A glutamate flanked by two arginines stands out on a helix of the target, 8-oxo-dGTP diphosphatase from Bacteriovoracales. The binder, an antibody Fv, covers this helix and the neighbouring strands. Every structure and change in binding described here is a computational prediction, not an observation.

Target sequence: MEISIVIPYRIEEDGIVLFGQKRQEDGPLDGKFEFPGGKIEDGESCEEAARREFLEEVGSELNKISLFTHLSFKYPDRSVFLYVYVTDYIESMNLIAQKISFENAQNEVEELNIPDANKTIIMRLVEHFLRESKYNE

Starting antibody: VH: QVQLVQSGAEVKKPGASVKVSCKASGYSFLYYNINWMRQAPGQGLEWMGWIDPLTGGTTYADKFQGRVTFTLDTSISTAYMELSRLRSDDTAVYYCARLPEDLPSLKSYWGQGTLVTVSS VL: DVVMTQSPLSLPVTLGQPASISCRSSQSVVRLDGYSLLHWYLQKPGQSPQLLIYLASKRASGVPDRFSGSGSGTDFTLKISRVEAEDVGVYYCMQDLRGLPTFGQGTKLEIK

Co-folded model of the target and the binder:
Amino acid sequence: MEISIVIPYRIEEDGIVLFGQKRQEDGPLDGKFEFPGGKIEDGESCEEAARREFLEEVGSELNKISLFTHLSFKYPDRSVFLYVYVTDYIESMNLIAQKISFENAQNEVEELNIPDANKTIIMRLVEHFLRESKYNE
Amino acid sequence: QVQLVQSGAEVKKPGASVKVSCKASGYSFLYYNINWMRQAPGQGLEWMGWIDPLTGGTTYADKFQGRVTFTLDTSISTAYMELSRLRSDDTAVYYCARLPEDLPSLKSYWGQGTLVTVSS
Amino acid sequence: DVVMTQSPLSLPVTLGQPASISCRSSQSVVRLDGYSLLHWYLQKPGQSPQLLIYLASKRASGVPDRFSGSGSGTDFTLKISRVEAEDVGVYYCMQDLRGLPTFGQGTKLEIK
Repeated sequence: MEISIVIPYRIEEDGIVLFGQKRQEDGPLDGKFEFPGGKIEDGESCEEAARREFLEEVGSELNKISLFTHLSFKYPDRSVFLYVYVTDYIESMNLIAQKISFENAQNEVEELNIPDANKTIIMRLVEHFLRESKYNE
Repeated sequence: QVQLVQSGAEVKKPGASVKVSCKASGYSFLYYNINWMRQAPGQGLEWMGWIDPLTGGTTYADKFQGRVTFTLDTSISTAYMELSRLRSDDTAVYYCARLPEDLPSLKSYWGQGTLVTVSS
Repeated sequence: DVVMTQSPLSLPVTLGQPASISCRSSQSVVRLDGYSLLHWYLQKPGQSPQLLIYLASKRASGVPDRFSGSGSGTDFTLKISRVEAEDVGVYYCMQDLRGLPTFGQGTKLEIK
């Protein structure tokens, strides 16, 4: 199963702010923070899926997006492949903010009520932007 | 800096088991897979599988399914590979590694290798 | 399983001359974003493998520009424009599409 997601973000001096939505479902994932995205359809590129799902779920068109990483997860019944795009947050997106401090990121992420895949994505983003922050000094 | 430091060389008899450790430092251990490879003397590299330290999830190469087990001690950022029912053709250098990630990957990181010798 | 086939398996080269190593995969290693998940490693004598090229053509940090990678889909090439003594070792291509890595057999480069 192939999935594309988009993570709007903003960098602050002491951390990163990631933007997403709260999941609405009848089950254990209800209320969990998630990033906009969904399944890549037949004949569709991963970028096309990212843009389509973002427009459908958020109501905003995206300008520039960049592939940050891809992940594979092994479940008992299937493998899931995630394509993770990033973009600058703009206020018209009207998404829920989740700030992660650089100093205490691991503890903050471990305590979030989010799927494990998202914890991995967030920590990789934090470490990426820590390197960029160090580079700009 | 990122380091993977493996346990020392081992000599085993056929039928025994071996457990190789891989201690990680310099990065957030839980959020990157640990891959295991081996290399028999004079031979090429062979992937054995990986473990996800966050979930404990594993994938084993078909050749090793049923004989290899990956485990963790996350409190000391350490991964383990245990190979059972050893045969003489299991003599190899065993490596742990982080393999390339797309962005922002600029390097892969390999342990120094652990020679396991299986002889009667 | 994706089989990676390297050629040649033994490559004696005169110092200062170019070298070329081929890698062919049994099926496409193209990710849905168009990049080929094909990487090149060098294992110098007595050392662990080190990454040279990732995503078919991108040089890893600290790798000299005399190393270049090309190709897409199933056919890939590593080139060394001028072989130096430090380039001796075994070169491996590796694919990791769908999180299931496989390696080529290796190409042993030696100075003749």

Antibody residues carry H: (heavy) or L: (light), and target residues have no prefix. Numbering is sequential along each chain. Each round alters the parent, the best design so far.

## Round 1

How would you describe the impact of H:Tyr27His with L:Arg98Tyr on binding? Strongly negative, the prediction says, so the parent stays.

In CDR-L3, L:Arg98 forms a salt bridge with Glu2 and rests against Phe81, while H:Tyr27 in CDR-H1 has no lasting contact. Losing the positive charge may matter, but the variant cannot be placed reliably on the target.

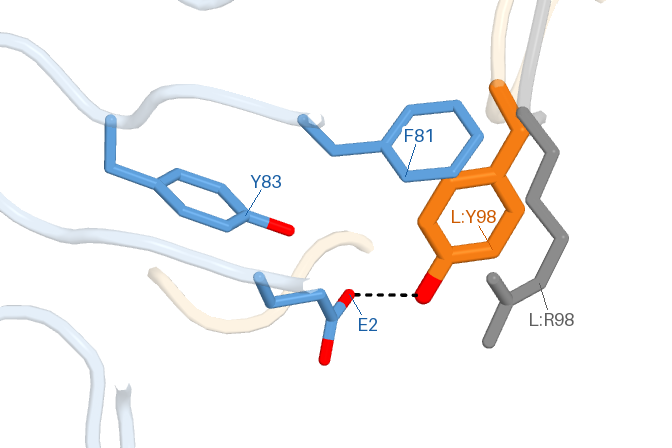
L:Arg98Tyr beside Glu2, Phe81 and Tyr83, with the old side chain gray, the new one orange and target residues blue. Each close-up shows one of several predicted models, with close polar atoms joined by dashes; some don't hold up in repeat predictions, and the text doesn't count them.

## Round 2

Do H:Leu30Lys and L:Arg31Lys improve binding to the target? Yes, predicted binding improves, and both carry forward.

In CDR-H1, a leucine that only grazes Gln106 and Glu110 becomes a lysine salt-bridged to Glu110. In CDR-L1, the new lysine keeps the arginine's contact with Tyr83, leaves His70 and pairs with Glu2. Both charge pairs plausibly help, though their shares cannot be separated.

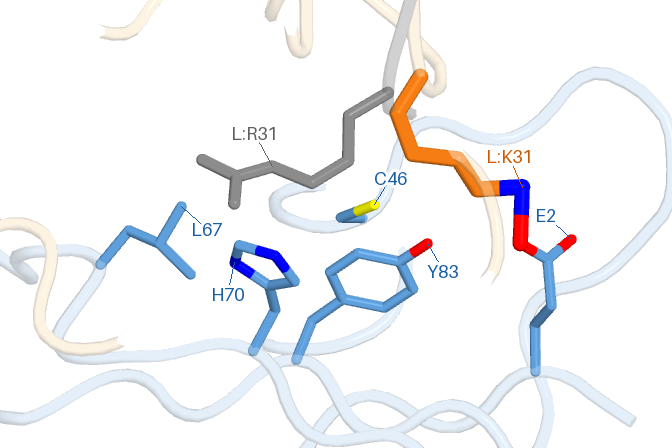
L:Arg31Lys among Glu2, His70 and Tyr83.

## Round 3

Is the interaction likely to be reinforced by H:Lys30Trp with H:Tyr32Asp? No, it is predicted to be badly undermined, and neither is kept.

The parent's CDR-H1 pairs H:Lys30 with Glu110, while H:Tyr32 lies against Arg124 and hydrogen-bonds to Glu127. No dependable structure emerges for the variant, but tryptophan cannot form a salt bridge, and aspartate may repel Glu127.

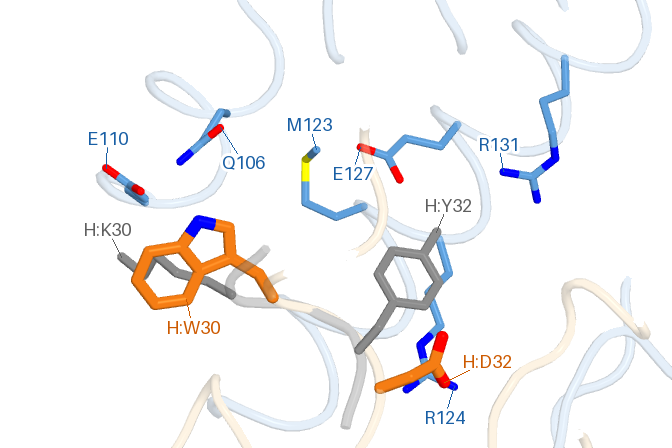
H:Lys30Trp and H:Tyr32Asp, overlaid on the parent's pose near Glu110, Arg124 and Glu127.

## Round 4

In the computational model, does H:Gly57Asp tighten or loosen the complex? It tightens the complex and joins the parent.

The CDR-H2 glycine has no steady partner, whereas aspartate just reaches Lys74. Elsewhere, H:Asp102 gains a hydrogen bond to Thr69. Attraction to the lysine may contribute, although so faint a contact explains little.

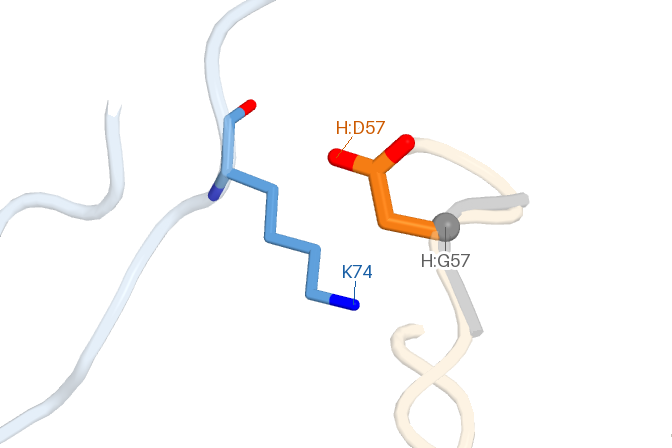
H:Gly57Asp near Lys74.

## Round 5

What impact do H:Tyr32Arg and H:Leu54Gln have on binding? A negative one, by prediction, so both are dropped.

Arginine swaps the tyrosine's hydrogen bond to Glu127 for a salt bridge, but brings positive charge close to Arg124 and Arg131. In CDR-H2, glutamine retains the leucine's packing against Asp116 and adds hydrogen bonds to that residue's backbone and to Thr120. Repulsion among the arginines may outweigh these gains.

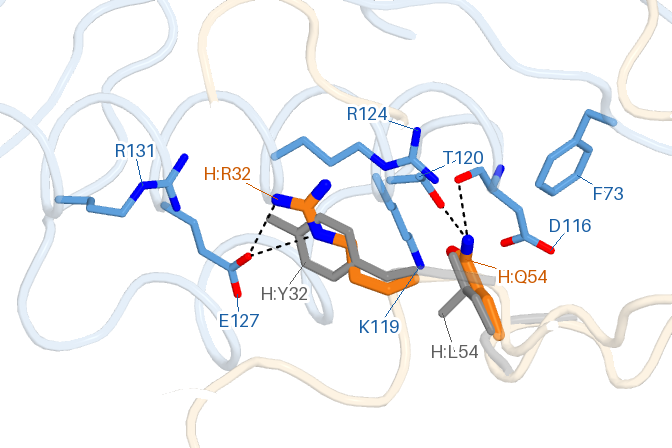
H:Tyr32Arg and H:Leu54Gln with Asp116, Thr120, Arg124, Glu127 and Arg131.

## Round 6

Does combining H:Tyr31His with H:Asp102Arg improve binding? No, it makes predicted binding much worse, and the parent stands.

H:Tyr31 nestles against Gln106, Lys119 and Met123, hydrogen-bonds to Glu110 and makes a backbone hydrogen bond with Arg124. In CDR-H3, H:Asp102 bonds to Thr69 and forms a salt bridge with Arg124. The variant's placement is uncertain, so the smaller ring, the reversed charge or both could be responsible.

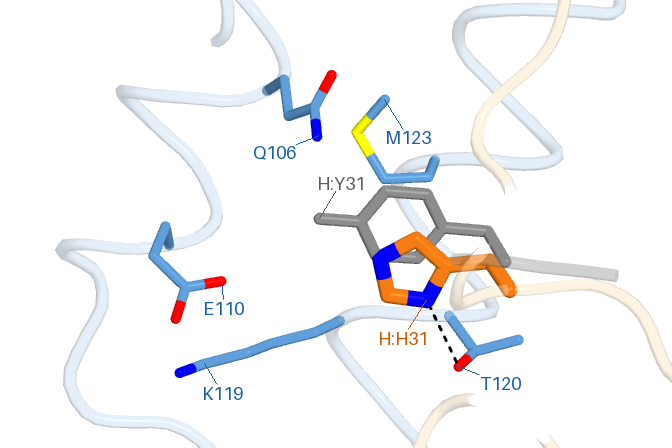
H:Tyr31His beside Gln106, Glu110, Lys119 and Met123.

## Round 7

Are H:Ser28Asn and H:Tyr31Glu likely to reinforce the interaction? No, they are expected to weaken it greatly and are discarded.

In the parent's CDR-H1, H:Ser28 holds Glu127 through backbone and side-chain hydrogen bonds, and H:Tyr31 supplies aromatic packing. Glutamate would remove that ring and put an acid near Glu110, while asparagine may fit the serine's space poorly. Without a trustworthy pose, both explanations are tentative.

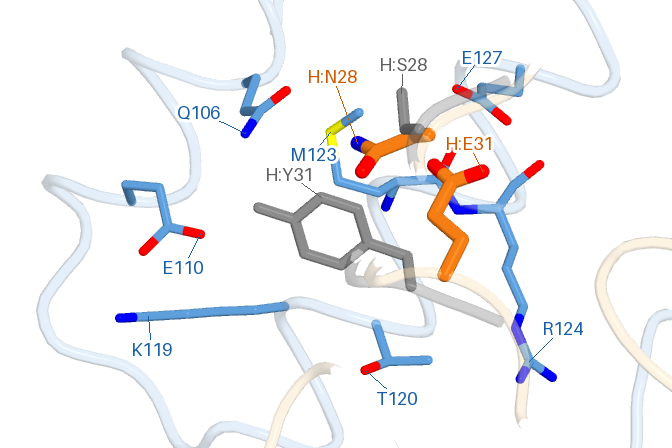
H:Ser28Asn and H:Tyr31Glu, overlaid on the parent's pose near Glu110, Met123 and Glu127.

## Round 8

Does H:Leu103Pro tighten or loosen the modelled complex? It loosens it, so leucine stays.

This CDR-H3 leucine touches Leu67 and shares a backbone-to-backbone hydrogen bond with Phe68 on a target strand. Proline merely leans on Phe68, and the bond from H:Asp102 to Thr69 also disappears. With no amide hydrogen and a constrained backbone, proline probably cannot pair with the strand as leucine does.

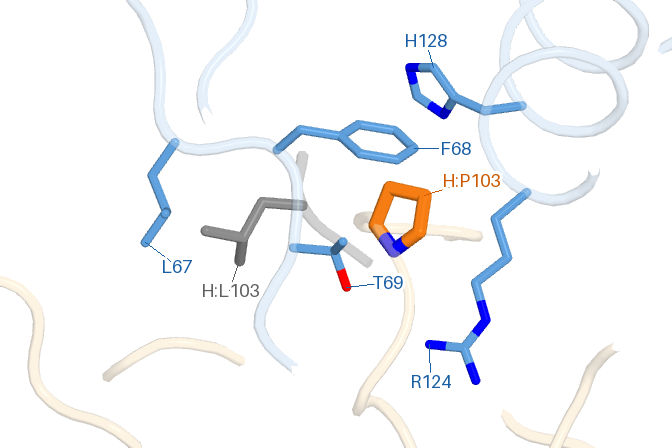
H:Leu103Pro beside Leu67, Phe68 and Thr69.

## Round 9

How would you describe the effect of L:Lys31Asn with L:Leu32Ser? Strongly negative for computed binding, and neither is retained.

Asparagine gives up the lysine's salt bridge with Glu2 and only brushes Leu67 and Tyr83. Serine trades the leucine's packing against Leu67, His70 and Tyr83 for contact with Ser45 and a hydrogen bond to the Cys46 backbone. Hydrogen bonds from H:Tyr31 to Glu110 and L:Asp33 to Ser45 vanish too. Small polar groups seem poor substitutes for CDR-L1's charge and bulk.

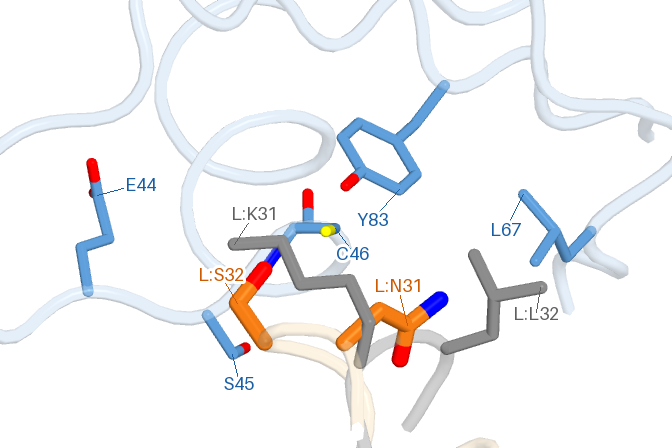
L:Lys31Asn and L:Leu32Ser near Ser45, Cys46, Leu67 and Tyr83, with the parent overlaid on the new pose.

## Round 10

Does H:Asp102Tyr improve binding? No, it is predicted to be roughly neutral, and aspartate remains.

Tyrosine forfeits the Thr69 hydrogen bond and Arg124 salt bridge but settles against Phe68. Among other shifts, H:Glu101 gains a backbone hydrogen bond with His70. The new contacts appear to offset the lost ones.

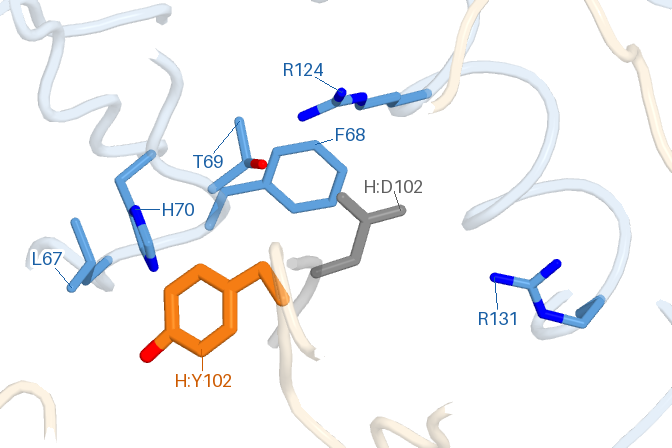
H:Asp102Tyr among Phe68, Thr69, His70 and Arg124.

## Round 11

Is the interaction likely to be reinforced by H:Tyr27Arg with H:Asp57Trp? No, the model has it severely undermined, so the parent continues.

Position H:27 exchanges a glancing contact with Glu127 for one with Gln106. Where aspartate scarcely reaches Lys74, tryptophan bonds to its backbone and covers Lys74, Tyr75 and Pro76. These richer contacts do not explain the decline, though H:Asp102 losing Thr69 and L:Leu32 losing Tyr83 may contribute.

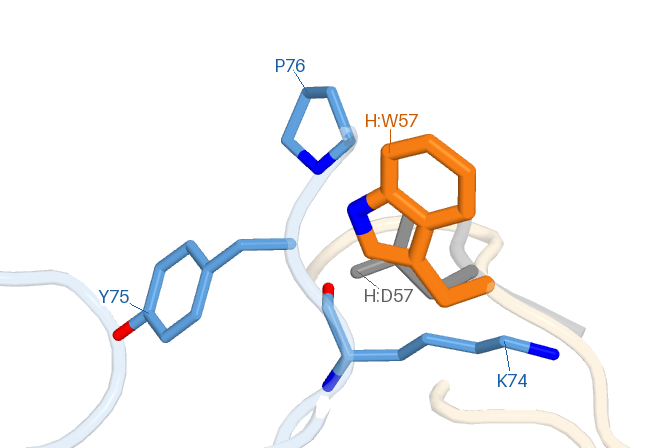
H:Asp57Trp beside Lys74, Tyr75 and Pro76.

## Round 12

In the model, do H:Glu101Asp and L:Tyr35Asn tighten or loosen the complex? They tighten it greatly, and both enter the parent.

The shorter CDR-H3 acid keeps its backbone hydrogen bond with Thr69 but loses its salt bridge with Arg124. In CDR-L1, asparagine lightly touches Glu47, where tyrosine has no stable contact. Meanwhile H:Asp102 leaves Thr69 to pack and hydrogen-bond with His128, and H:Leu103 adds contact with Thr69. A better-seated CDR-H3 may explain the gain, but neither replacement can be credited alone.

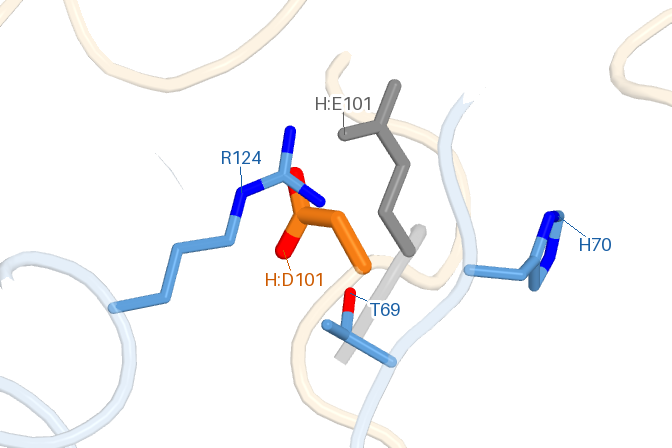
H:Glu101Asp near Thr69, His70 and Arg124.

## Round 13

What is the impact of L:Arg98Val on binding? Negligible, according to the prediction, so arginine stays.

Valine preserves the contact with Phe81 but loses the salt bridge with Glu2. That bridge seems dispensable here, perhaps because L:Lys31 also pairs with Glu2.

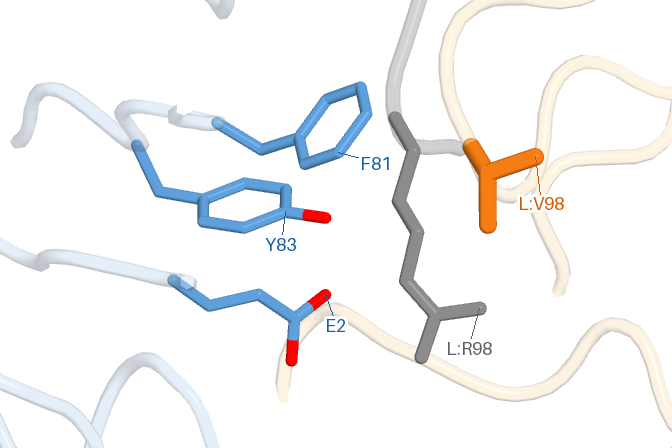
L:Arg98Val beside Glu2, Phe81 and Tyr83.

## Round 14

Do H:Leu103Pro and L:Asn35Tyr improve binding? No, computed binding is far worse, and both are rejected.

Proline again loses the backbone bond with Phe68 and the contact with Leu67, and H:Asp102 lets go of Phe68 and His128. The restored tyrosine meets Leu67 instead of skimming Glu47. The drop exceeds that for proline alone, hinting that L:Asn35 matters, although the parents differ.

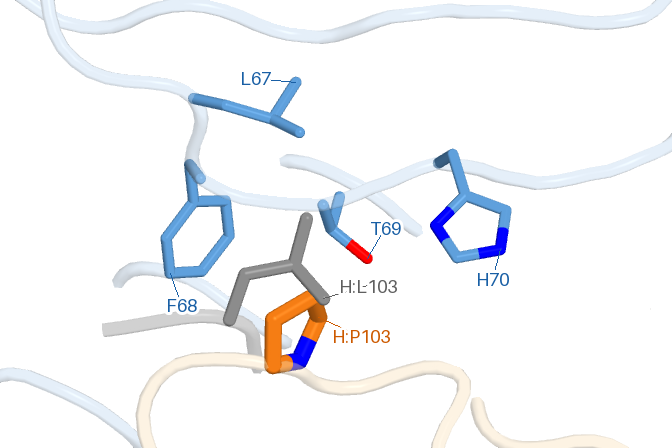
H:Leu103Pro with Leu67, Phe68, Thr69 and His70.

## Round 15

Are H:Tyr32Phe and H:Asp101Pro likely to reinforce the interaction? No, they are predicted to undermine it, leaving the parent unchanged.

Phenylalanine still lies against Arg124 and Glu127 but lacks the hydroxyl that bonds to Glu127. Proline loses the aspartate's backbone bond with Thr69. H:Ser28 also releases Glu127, which gains a salt bridge with H:Arg98. The missing hydrogen bonds probably outweigh that gain.

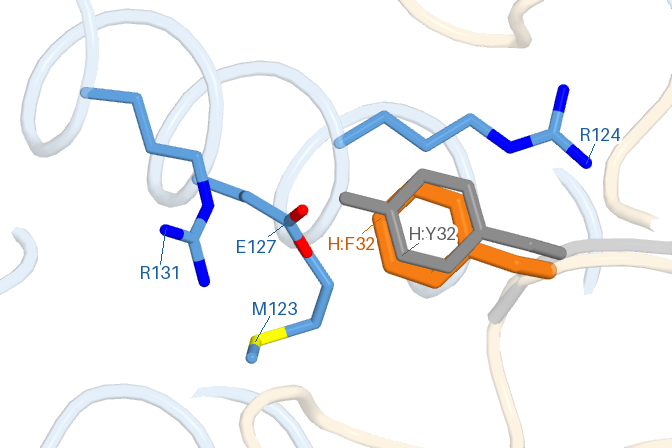
H:Tyr32Phe near Arg124, Glu127 and Arg131.

## What the target wants

The best design comes from round 12 and is predicted to bind far better than the start. It carries H:Leu30Lys, H:Gly57Asp, H:Glu101Asp, L:Arg31Lys and L:Tyr35Asn.

Final antibody: VH: QVQLVQSGAEVKKPGASVKVSCKASGYSFKYYNINWMRQAPGQGLEWMGWIDPLTGDTTYADKFQGRVTFTLDTSISTAYMELSRLRSDDTAVYYCARLPDDLPSLKSYWGQGTLVTVSS VL: DVVMTQSPLSLPVTLGQPASISCRSSQSVVKLDGNSLLHWYLQKPGQSPQLLIYLASKRASGVPDRFSGSGSGTDFTLKISRVEAEDVGVYYCMQDLRGLPTFGQGTKLEIK

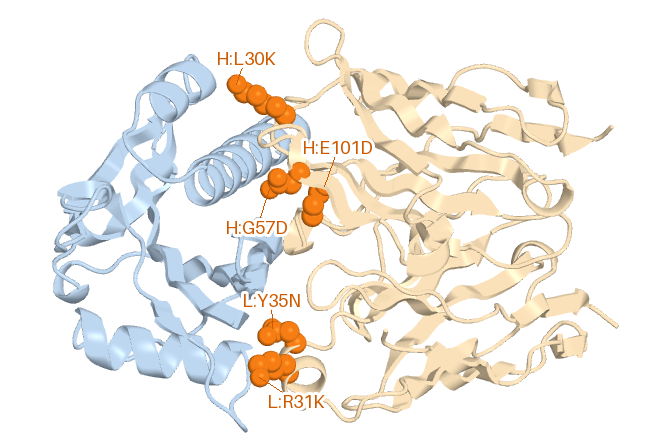
The whole final complex, with the target pale blue, the antibody pale orange and side chains that differ from the start as orange spheres.

Against the helices, the predictions favor H:Lys30 opposite Glu110, the ring of H:Tyr31 against Met123, and hydroxyls at H:Ser28 and H:Tyr32 for Glu127. Along the strand, they favor H:Asp101 and H:Leu103 making backbone bonds with Thr69 and Phe68, with H:Asp102 reaching His128. They also favor L:Lys31 at Glu2, a small acid at H:57 near Lys74 and, together with H:Asp101, asparagine at L:35. In the parents tested, H:102 tolerates tyrosine and L:98 tolerates valine.

The predictions argue against proline at H:103. Less certainly, since the evidence comes from paired replacements, they discourage replacing H:Tyr31 or H:Tyr32, adding positive charge beside Arg124, or stripping CDR-L1 of its charge and hydrophobic bulk.